Q: The target is a DUF6916 domain-containing protein from Azospirillaceae.

Target sequence: MLTYEAAKAVEGSAFTIQAGAGPTLPLTLVEVQLGRCRTPPPGLPQPFSLYLKGTPRVMCPQGTYVLENGTLGRLEVFVVPVGDDPETGEFLYQVIFN

Starting minibinder sequence: SSKFKPLESVNEFYKDESTGELVDKIVKRVIKGKKGVTKKQLLKEMKKKGVDLSFSELLQLAASKINIKYGENYSVNEVLEELQ

Modelled complex:
């Protein structure tokens, strides 16, 4: 299980995203944000979100993908496009944990 | 790091308008309380409509929409609690 601390340690780093046998595309982890509950009850995991920016003009639709990162390894997670950068055409994605 | 403009809607990417309708009902429940769908009603509608997402994936999508639209940071479990 990925933790907030492990994710925060790699903020700014490169990821790749792949759906099934599709192409591997680069992402950058631009922010790791704590969830609403900053001090969860004992035994419950800390909620947090990843924000990742993607390839210009190429949008990954919502869905489950494999993300890979040199430090964190392989993660299979549900990814949601939530924004875009009008200057670059890059899309922003959110992944929610816990 | 918020140079990104929020997407106005994710309906273009749902591939299924039924998914978008359910997400909007979840958002309404979380934001407006009693005006939205309960968990039991949601599960029935997912089955009836043949939604192509798991329950957890649907809640993640709804949380993402809430977080971007309202500047919040709901987790899946917090959305789930609002549906109970």
């Amino acid at each position: 299980m990925l933790t907030y601390e492990a994710a925060k340690a790699v903020e700014g780093s490169a990821f790749t995203i792949q759906a099934g046998a599709g192409p591997t595309l680069p992402l950058t982890l631009v922010e790791v944000q704590l969830g609403r509950c900053r001090t969860p009850p004992p035994g419950l995991p800390q909620p947090f979100s990843l924000y990742l920016k993607g390839t210009p003009r190429v949008m990954c639709p919502q869905g489950t993908y494999v993300l890979e990162n040199g430090t964190l390894g392989r993660l299979e997670v549900f990814v949601v496009p939530v924004g875009d950068d009008p200057e670059t055409g890059e899309f922003l994605y959110q992944v929610i944990f816990n | 790091s918020s140079k990104f403009k929020p997407l106005e809607s994710v309906n273009e990417f749902y591939k299924d308008e039924s998914t978008g309708e359910l997400v909007d009902k979840i958002v309404k429940r979380v934001i407006k309380g009693k005006k939205g769908v309960t968990k039991k009603q949601l599960l029935k509608e997912m089955k009836k409509k043949g939604v192509d997402l798991s329950f957890s994936e649907l809640l993640q999508l709804a949380a993402s929409k809430i977080n971007i639209k309202y500047g919040e940071n709901y987790s899946v479990n917090e959305v789930l609690e609002e549906l109970q």

A: All structures and binding changes here are computed, reflecting a structure prediction model's view of each interface rather than measurements.

Q: What does Lys3Arg + Ser64Asn + Glu78Asp do to the binder?

A: Computed binding stays about level, so the starting design remains the baseline. In the N-terminal loop, Arg3 keeps the salt bridge to target Asp85. In helix 4, Asn64 still meets target Val80 and hydrogen-bonds to Gln94. The shorter Asp78, in helix 5, stays against target Arg36 but loses a hydrogen bond to the Cys37 backbone.

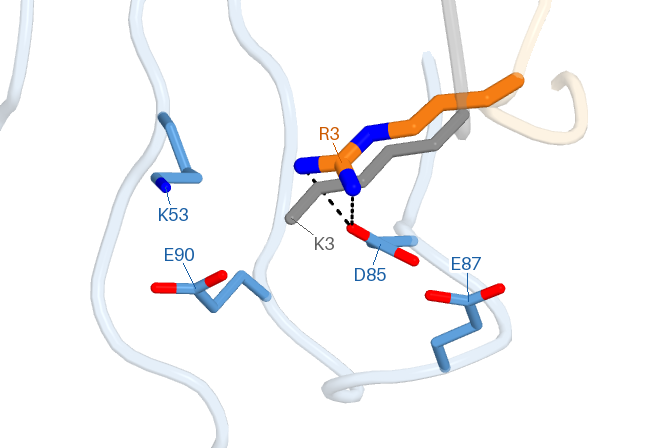
Lys3Arg near target Lys53, Asp85 and Glu90, with the old side chain gray, the new one orange and target residues blue. Throughout, dashed lines are the polar contacts of just the one model drawn; a bond that most other predictions lack is treated as absent in the text.

Q: And Ser1Tyr + Tyr74Gln?

A: This variant is predicted to bind worse and cannot be placed reliably. Binder Ser1 only grazes target Glu31, whereas Tyr74, in a loop, lies against target Arg36. Aromatic rings pair well with arginine, so losing this one may matter, though neither mutation is tested alone.

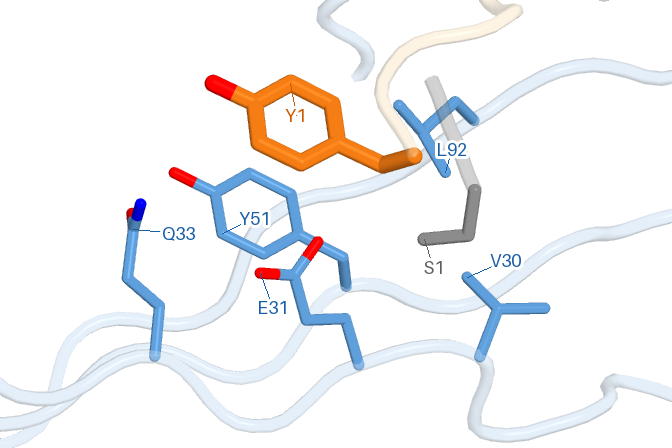
Ser1Tyr near target Glu31, Gln33 and Tyr51.

Q: How does Glu57Leu fare?

A: Computed binding goes down. In the baseline, this helix 4 glutamate touches target Phe78 and hydrogen-bonds to Thr64. Leucine might seem a natural partner for the ring, but the variant's position on the target is uncertain, so contacts offer no explanation.

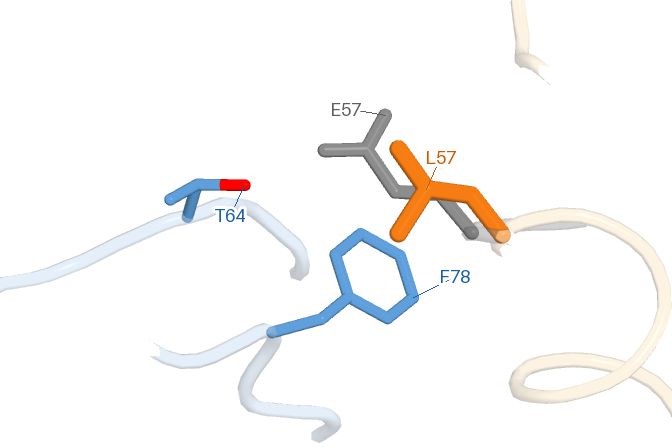
Glu57Leu beside target Thr64 and Phe78.

Q: What about Glu57Asn?

A: It is predicted to boost binding and becomes the baseline. Asn57 keeps the contact with target Phe78 without the hydrogen bond to Thr64, so that bond appears dispensable. Since leucine also removes the charge, the site may prefer a compact residue that is neither charged nor greasy.

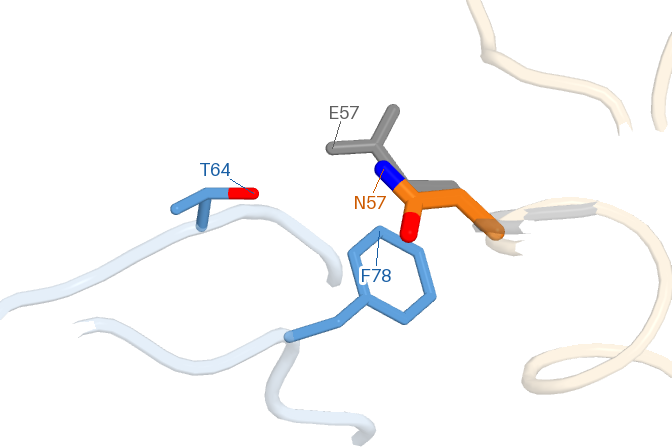
Glu57Asn beside target Thr64 and Phe78.

Q: What happens with Phe4Ile?

A: Predicted binding hardly moves, and Phe4 stays. This loop residue rests against target Lys53, Asp84, Asp85, Glu90 and Leu92. Isoleucine gives up Lys53 and Glu90, keeps the rest and adds Gly83, suggesting that an aromatic ring is not essential.

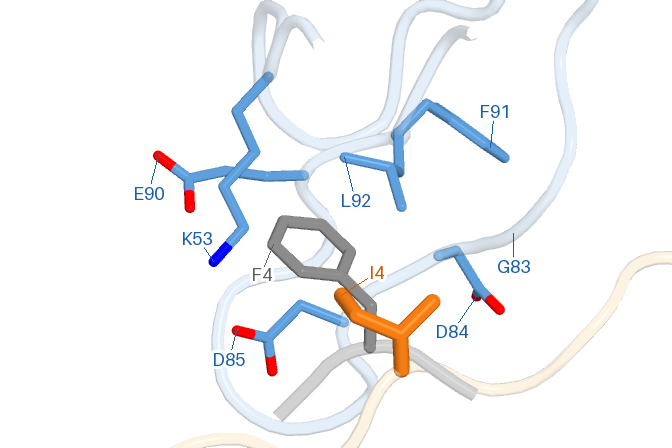
Phe4Ile among target Lys53, Gly83, Asp84, Asp85, Glu90 and Leu92.

Q: And Ile68Phe?

A: The variant is predicted to bind better, and Phe68 is carried forward. From helix 4, isoleucine reaches only target Val82, while the ring extends to Gly83 and Leu92 as well, probably covering more nonpolar strand surface. Binder Gln60 also gains a hydrogen bond to the target's Phe78 backbone and a contact with Ile96.

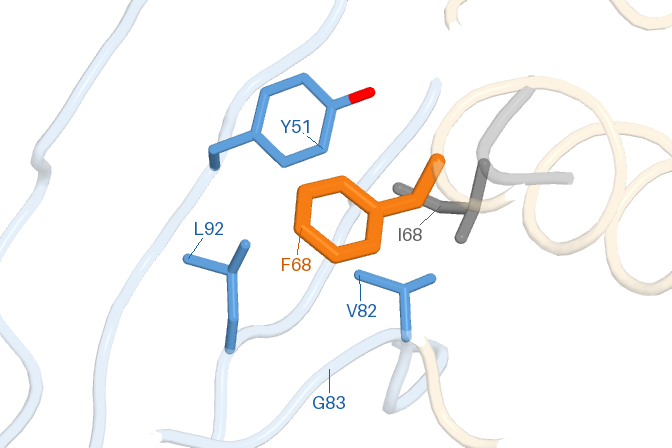
Ile68Phe near target Val82, Gly83 and Leu92.

Q: What does Ser64Asn do by itself?

A: It is predicted to diminish binding. Asparagine still touches target Val80 and hydrogen-bonds to Gln94, but loses serine's close fit against Gln94, and binder Gln60 leaves target Ile96. The earlier variant containing Asn64 was neutral, so any crowding may depend on Phe68 or on that variant's other mutations.

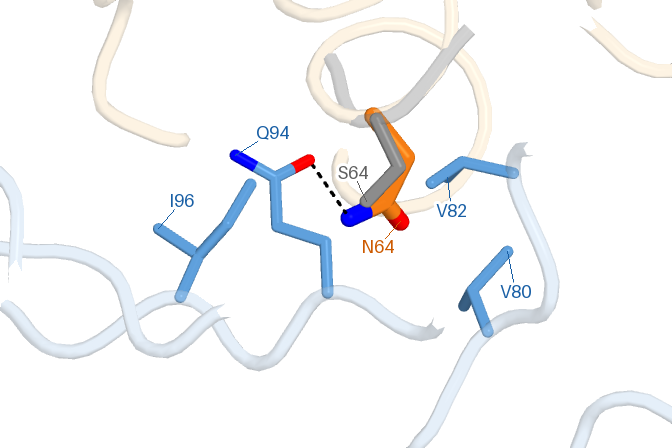
Ser64Asn near target Val80, Gln94 and Ile96.

Q: How about Lys3Thr + Leu7Ile + Asn67Asp?

A: Computed binding drops sharply, and no dependable pose emerges. In the baseline, binder Lys3 forms salt bridges with target Asp85 and Glu90, Leu7 lies along Pro81 through Asp84 and against Phe91, and Asn67 in helix 4 touches Gln94. Losing the positive charge, reshaping the leucine or adding an acid could each be responsible.

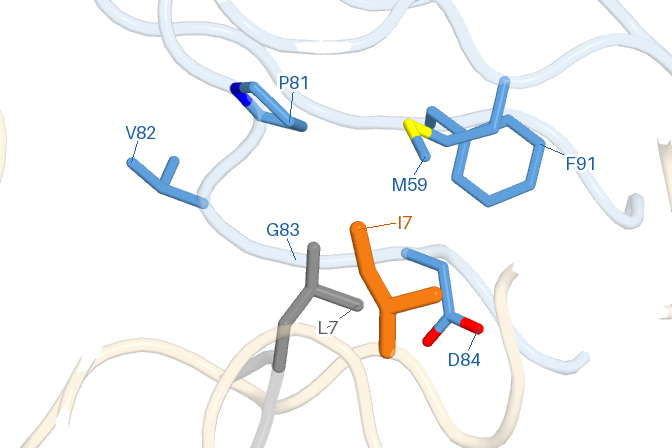
Leu7Ile near target Pro81, Val82, Gly83, Asp84 and Phe91.

Q: And Lys3Ile + Leu7Arg + Glu78Gln?

A: This variant is predicted to bind much worse. Ile3 cannot form salt bridges and only brushes target Asp85 and Pro86. Arg7 pairs with target Asp84 but loses leucine's nonpolar contacts and its backbone hydrogen bond to Val82. Gln78 stays with target Arg36. The N-terminal losses are the likely cause, though their shares are unknown.

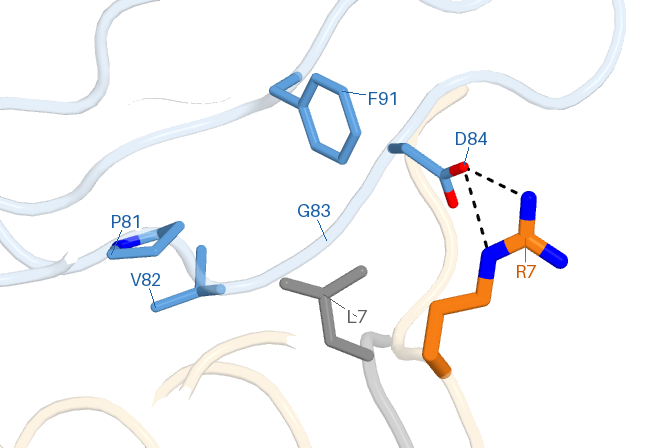
Leu7Arg near target Val82, Asp84 and Phe91.

Q: What comes of Phe4Trp + Phe13Tyr + Asn57Val?

A: Computed binding goes down steeply. Trp4 keeps most of phenylalanine's partners but loses target Phe91. Tyr13, in helix 1, gives up target Met59, while Val57 still touches Phe78. Binder Gln60 also loses its contacts with the Phe78 backbone and Ile96. Valine's hydrophobicity echoes the unfavorable leucine at 57, but no single mutation can be blamed.

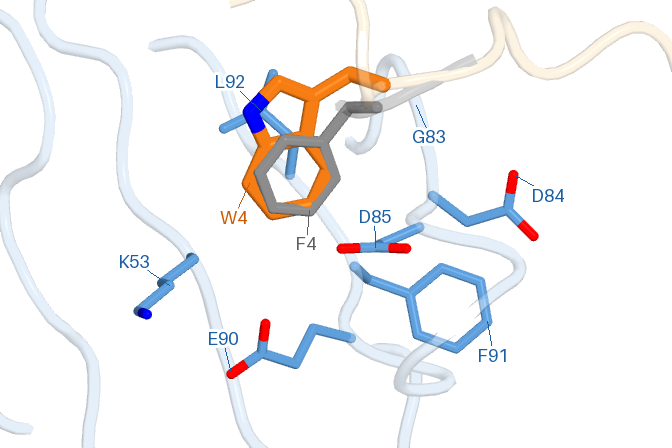
Phe4Trp among target Lys53, Asp85, Phe91 and Leu92.

Q: What does Ser64Glu do?

A: It is predicted to diminish binding greatly, leaving the binder's placement unresolved. Binder Ser64 sits close against target Val80 and Gln94. A longer, charged side chain probably lacks both room and access to water there.

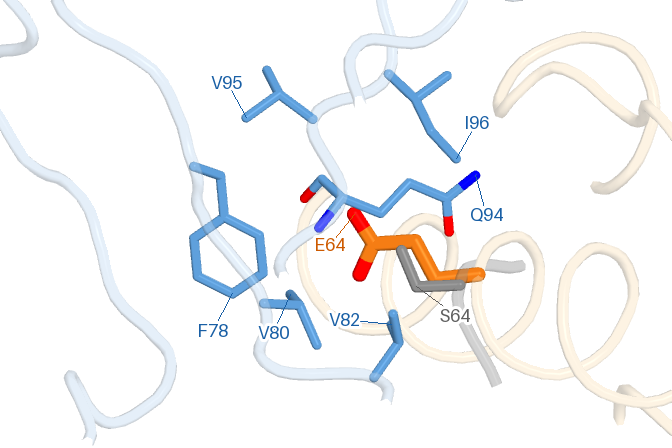
Ser64Glu near target Val80, Val82, Gln94 and Ile96.

Q: And Phe13Met + Ser64Ala?

A: Computed binding goes up, and both mutations join the baseline. Ala64 fits against target Val80 and Gln94, hydrogen-bonding to the latter through its own backbone, so the serine hydroxyl seems unnecessary. Met13 leaves target Met59 and only skims Gln62 and Val80 through Val82. Alanine plausibly suits a tight, partly nonpolar spot, but the credit cannot be divided.

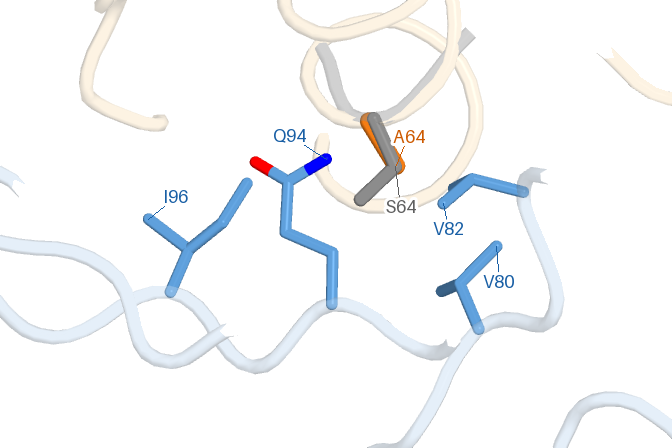
Ser64Ala near target Val80 and Gln94.

Q: What about Val10Tyr + Asp16Ser + Lys65Arg?

A: The variant is predicted to bind better and becomes the baseline. These binder positions lie in helix 1, a loop and helix 4, respectively, and none touches the target consistently before or after. Contacts do not explain the gain, which might come from the binder's own fold or charge.

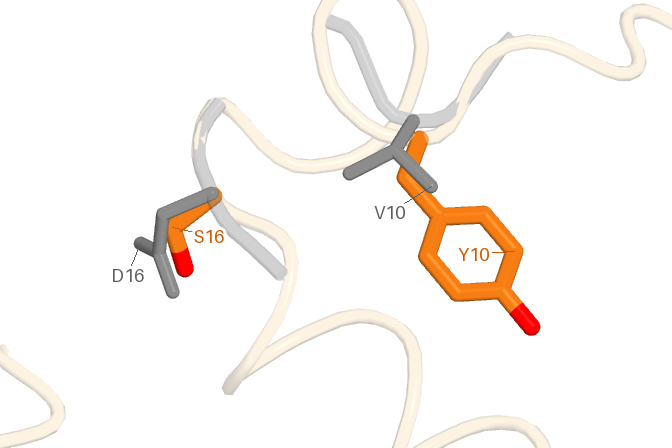
Val10Tyr and Asp16Ser, with no target residue close enough to be drawn.

Q: How does Ala63Ser fare?

A: Predicted binding goes down. Binder Ala63, in helix 4, lightly touches target Gln94 and Ile96, and serine brushes only Ile96. Farther off, binder Asn73 trades a hydrogen bond with target Gln33 for one with the Leu34 backbone. A hydroxyl may be ill suited beside isoleucine, and serine also supports helices less well than alanine.

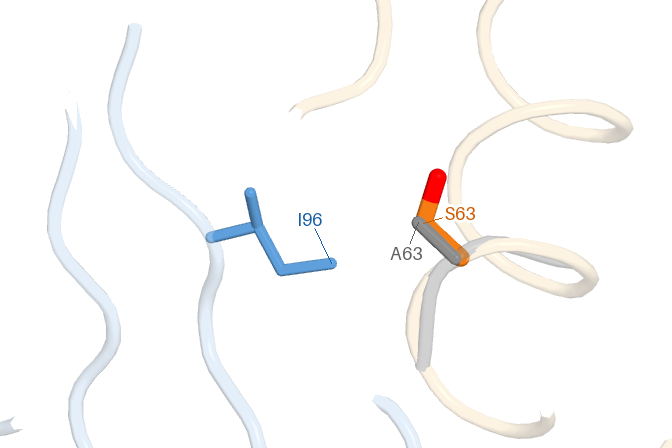
Ala63Ser beside target Ile96.

Q: And Phe4Leu + Ala63Val?

A: The pair is predicted to bind far worse. Leu4 retains only target Asp85 and Leu92. Val63 makes firmer contact with target Ile96, yet hydrogen bonds vanish between binder Asn67, Asn73 and Tyr74 and target Gln94, Gln33 and Arg36, respectively, although Asn73 gains one to the Leu34 backbone. Valine may nudge the helix out of place, or leucine may anchor the loop poorly.

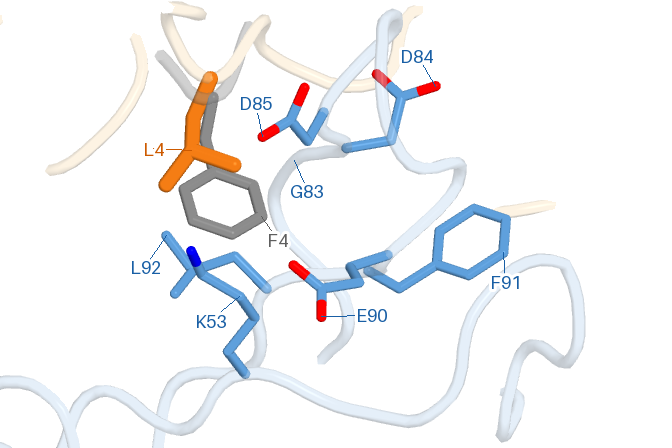
Phe4Leu among target Lys53, Asp84, Asp85, Glu90 and Leu92.

Q: What happens with Asn57Gly?

A: Computed binding is essentially unchanged, and Asn57 stays. Glycine makes only faint contact with target Phe78, so asparagine's earlier benefit probably came from removing an unfavorable side chain more than from any interaction of its own.

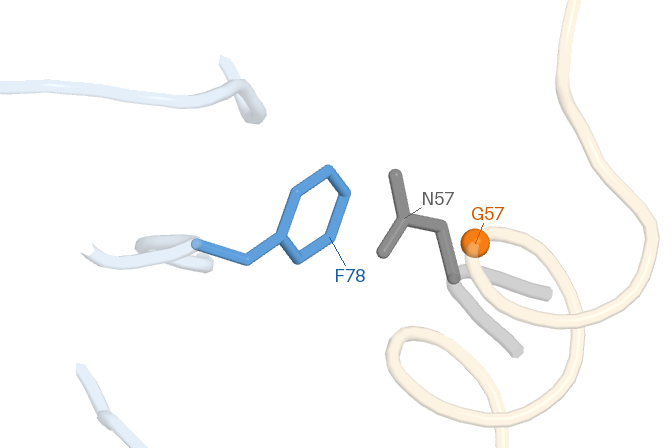
Asn57Gly beside target Phe78.

Q: What about Ala63Asp + Ser75Asp?

A: Computed binding falls a long way, and the model cannot settle on a pose. In the baseline, binder Ala63 is near target Ile96, and Ser75, in a loop, rests against target Pro47. Both mutations put a charge by a nonpolar neighbor, and either could be costly.

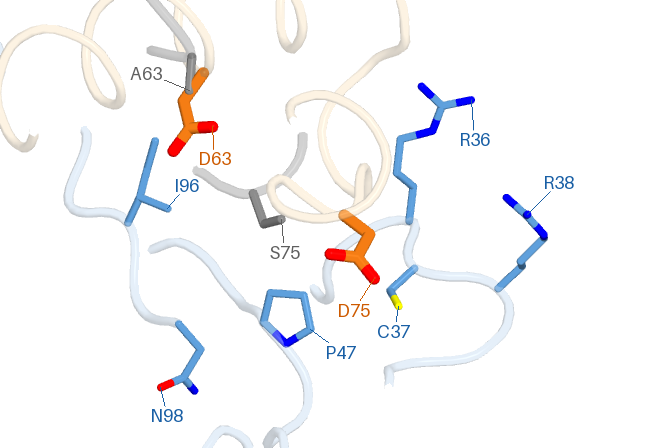
Ser75Asp and Ala63Asp, with the variant laid onto the earlier design's pose, near target Arg36, Pro47, Ile96 and Asn98.

Q: Which design comes out best overall?

A: The one carrying Val10Tyr + Phe13Met + Asp16Ser + Glu57Asn + Ser64Ala + Lys65Arg + Ile68Phe. It is predicted to bind far better than the starting design, with a confidently modelled interface.

Final sequence: SSKFKPLESYNEMYKSESTGELVDKIVKRVIKGKKGVTKKQLLKEMKKKGVDLSFSNLLQLAAARINFKYGENYSVNEVLEELQ

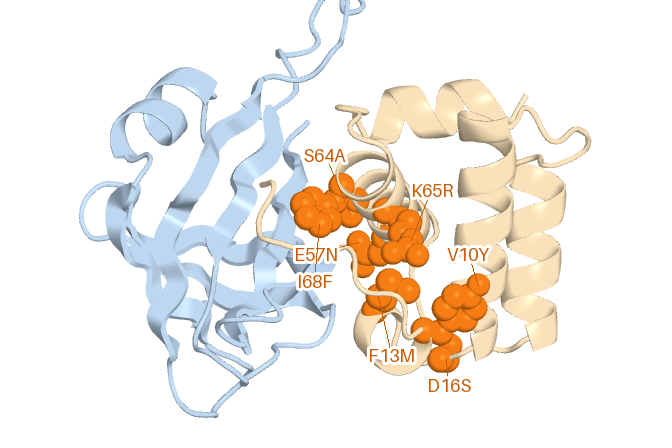
The final complex, with the target pale blue, the binder pale orange and side chains that differ from the start as orange spheres.

Q: What does this target want from a binder?

A: The predictions favor a helix lying close against the target's strands at Phe78, Val80, Val82, Leu92 and Gln94. On the binder, that means phenylalanine at 68 to cover nonpolar surface, Leu61 against target Phe78 and Val80, alanine at 63, a small residue at 64, and asparagine or glycine at 57.

Loops hold either side. At the N-terminus, the favored designs have a positive residue at 3 facing target Asp85, phenylalanine or isoleucine at 4, and Leu7, with backbone hydrogen bonds to target Val82 and Asp84. On the other side, binder Asn73 and Tyr74 engage target Arg36. The evidence for positions 3, 7 and 74 comes only from combined mutations, and Leu61 and Asn73 are untested.

The predictions argue against leucine at 57, bulk or charge at 64 and serine at 63. Less certainly, they also discourage valine or aspartate at 63, and losing the positive charge at 3 along with the leucine at 7.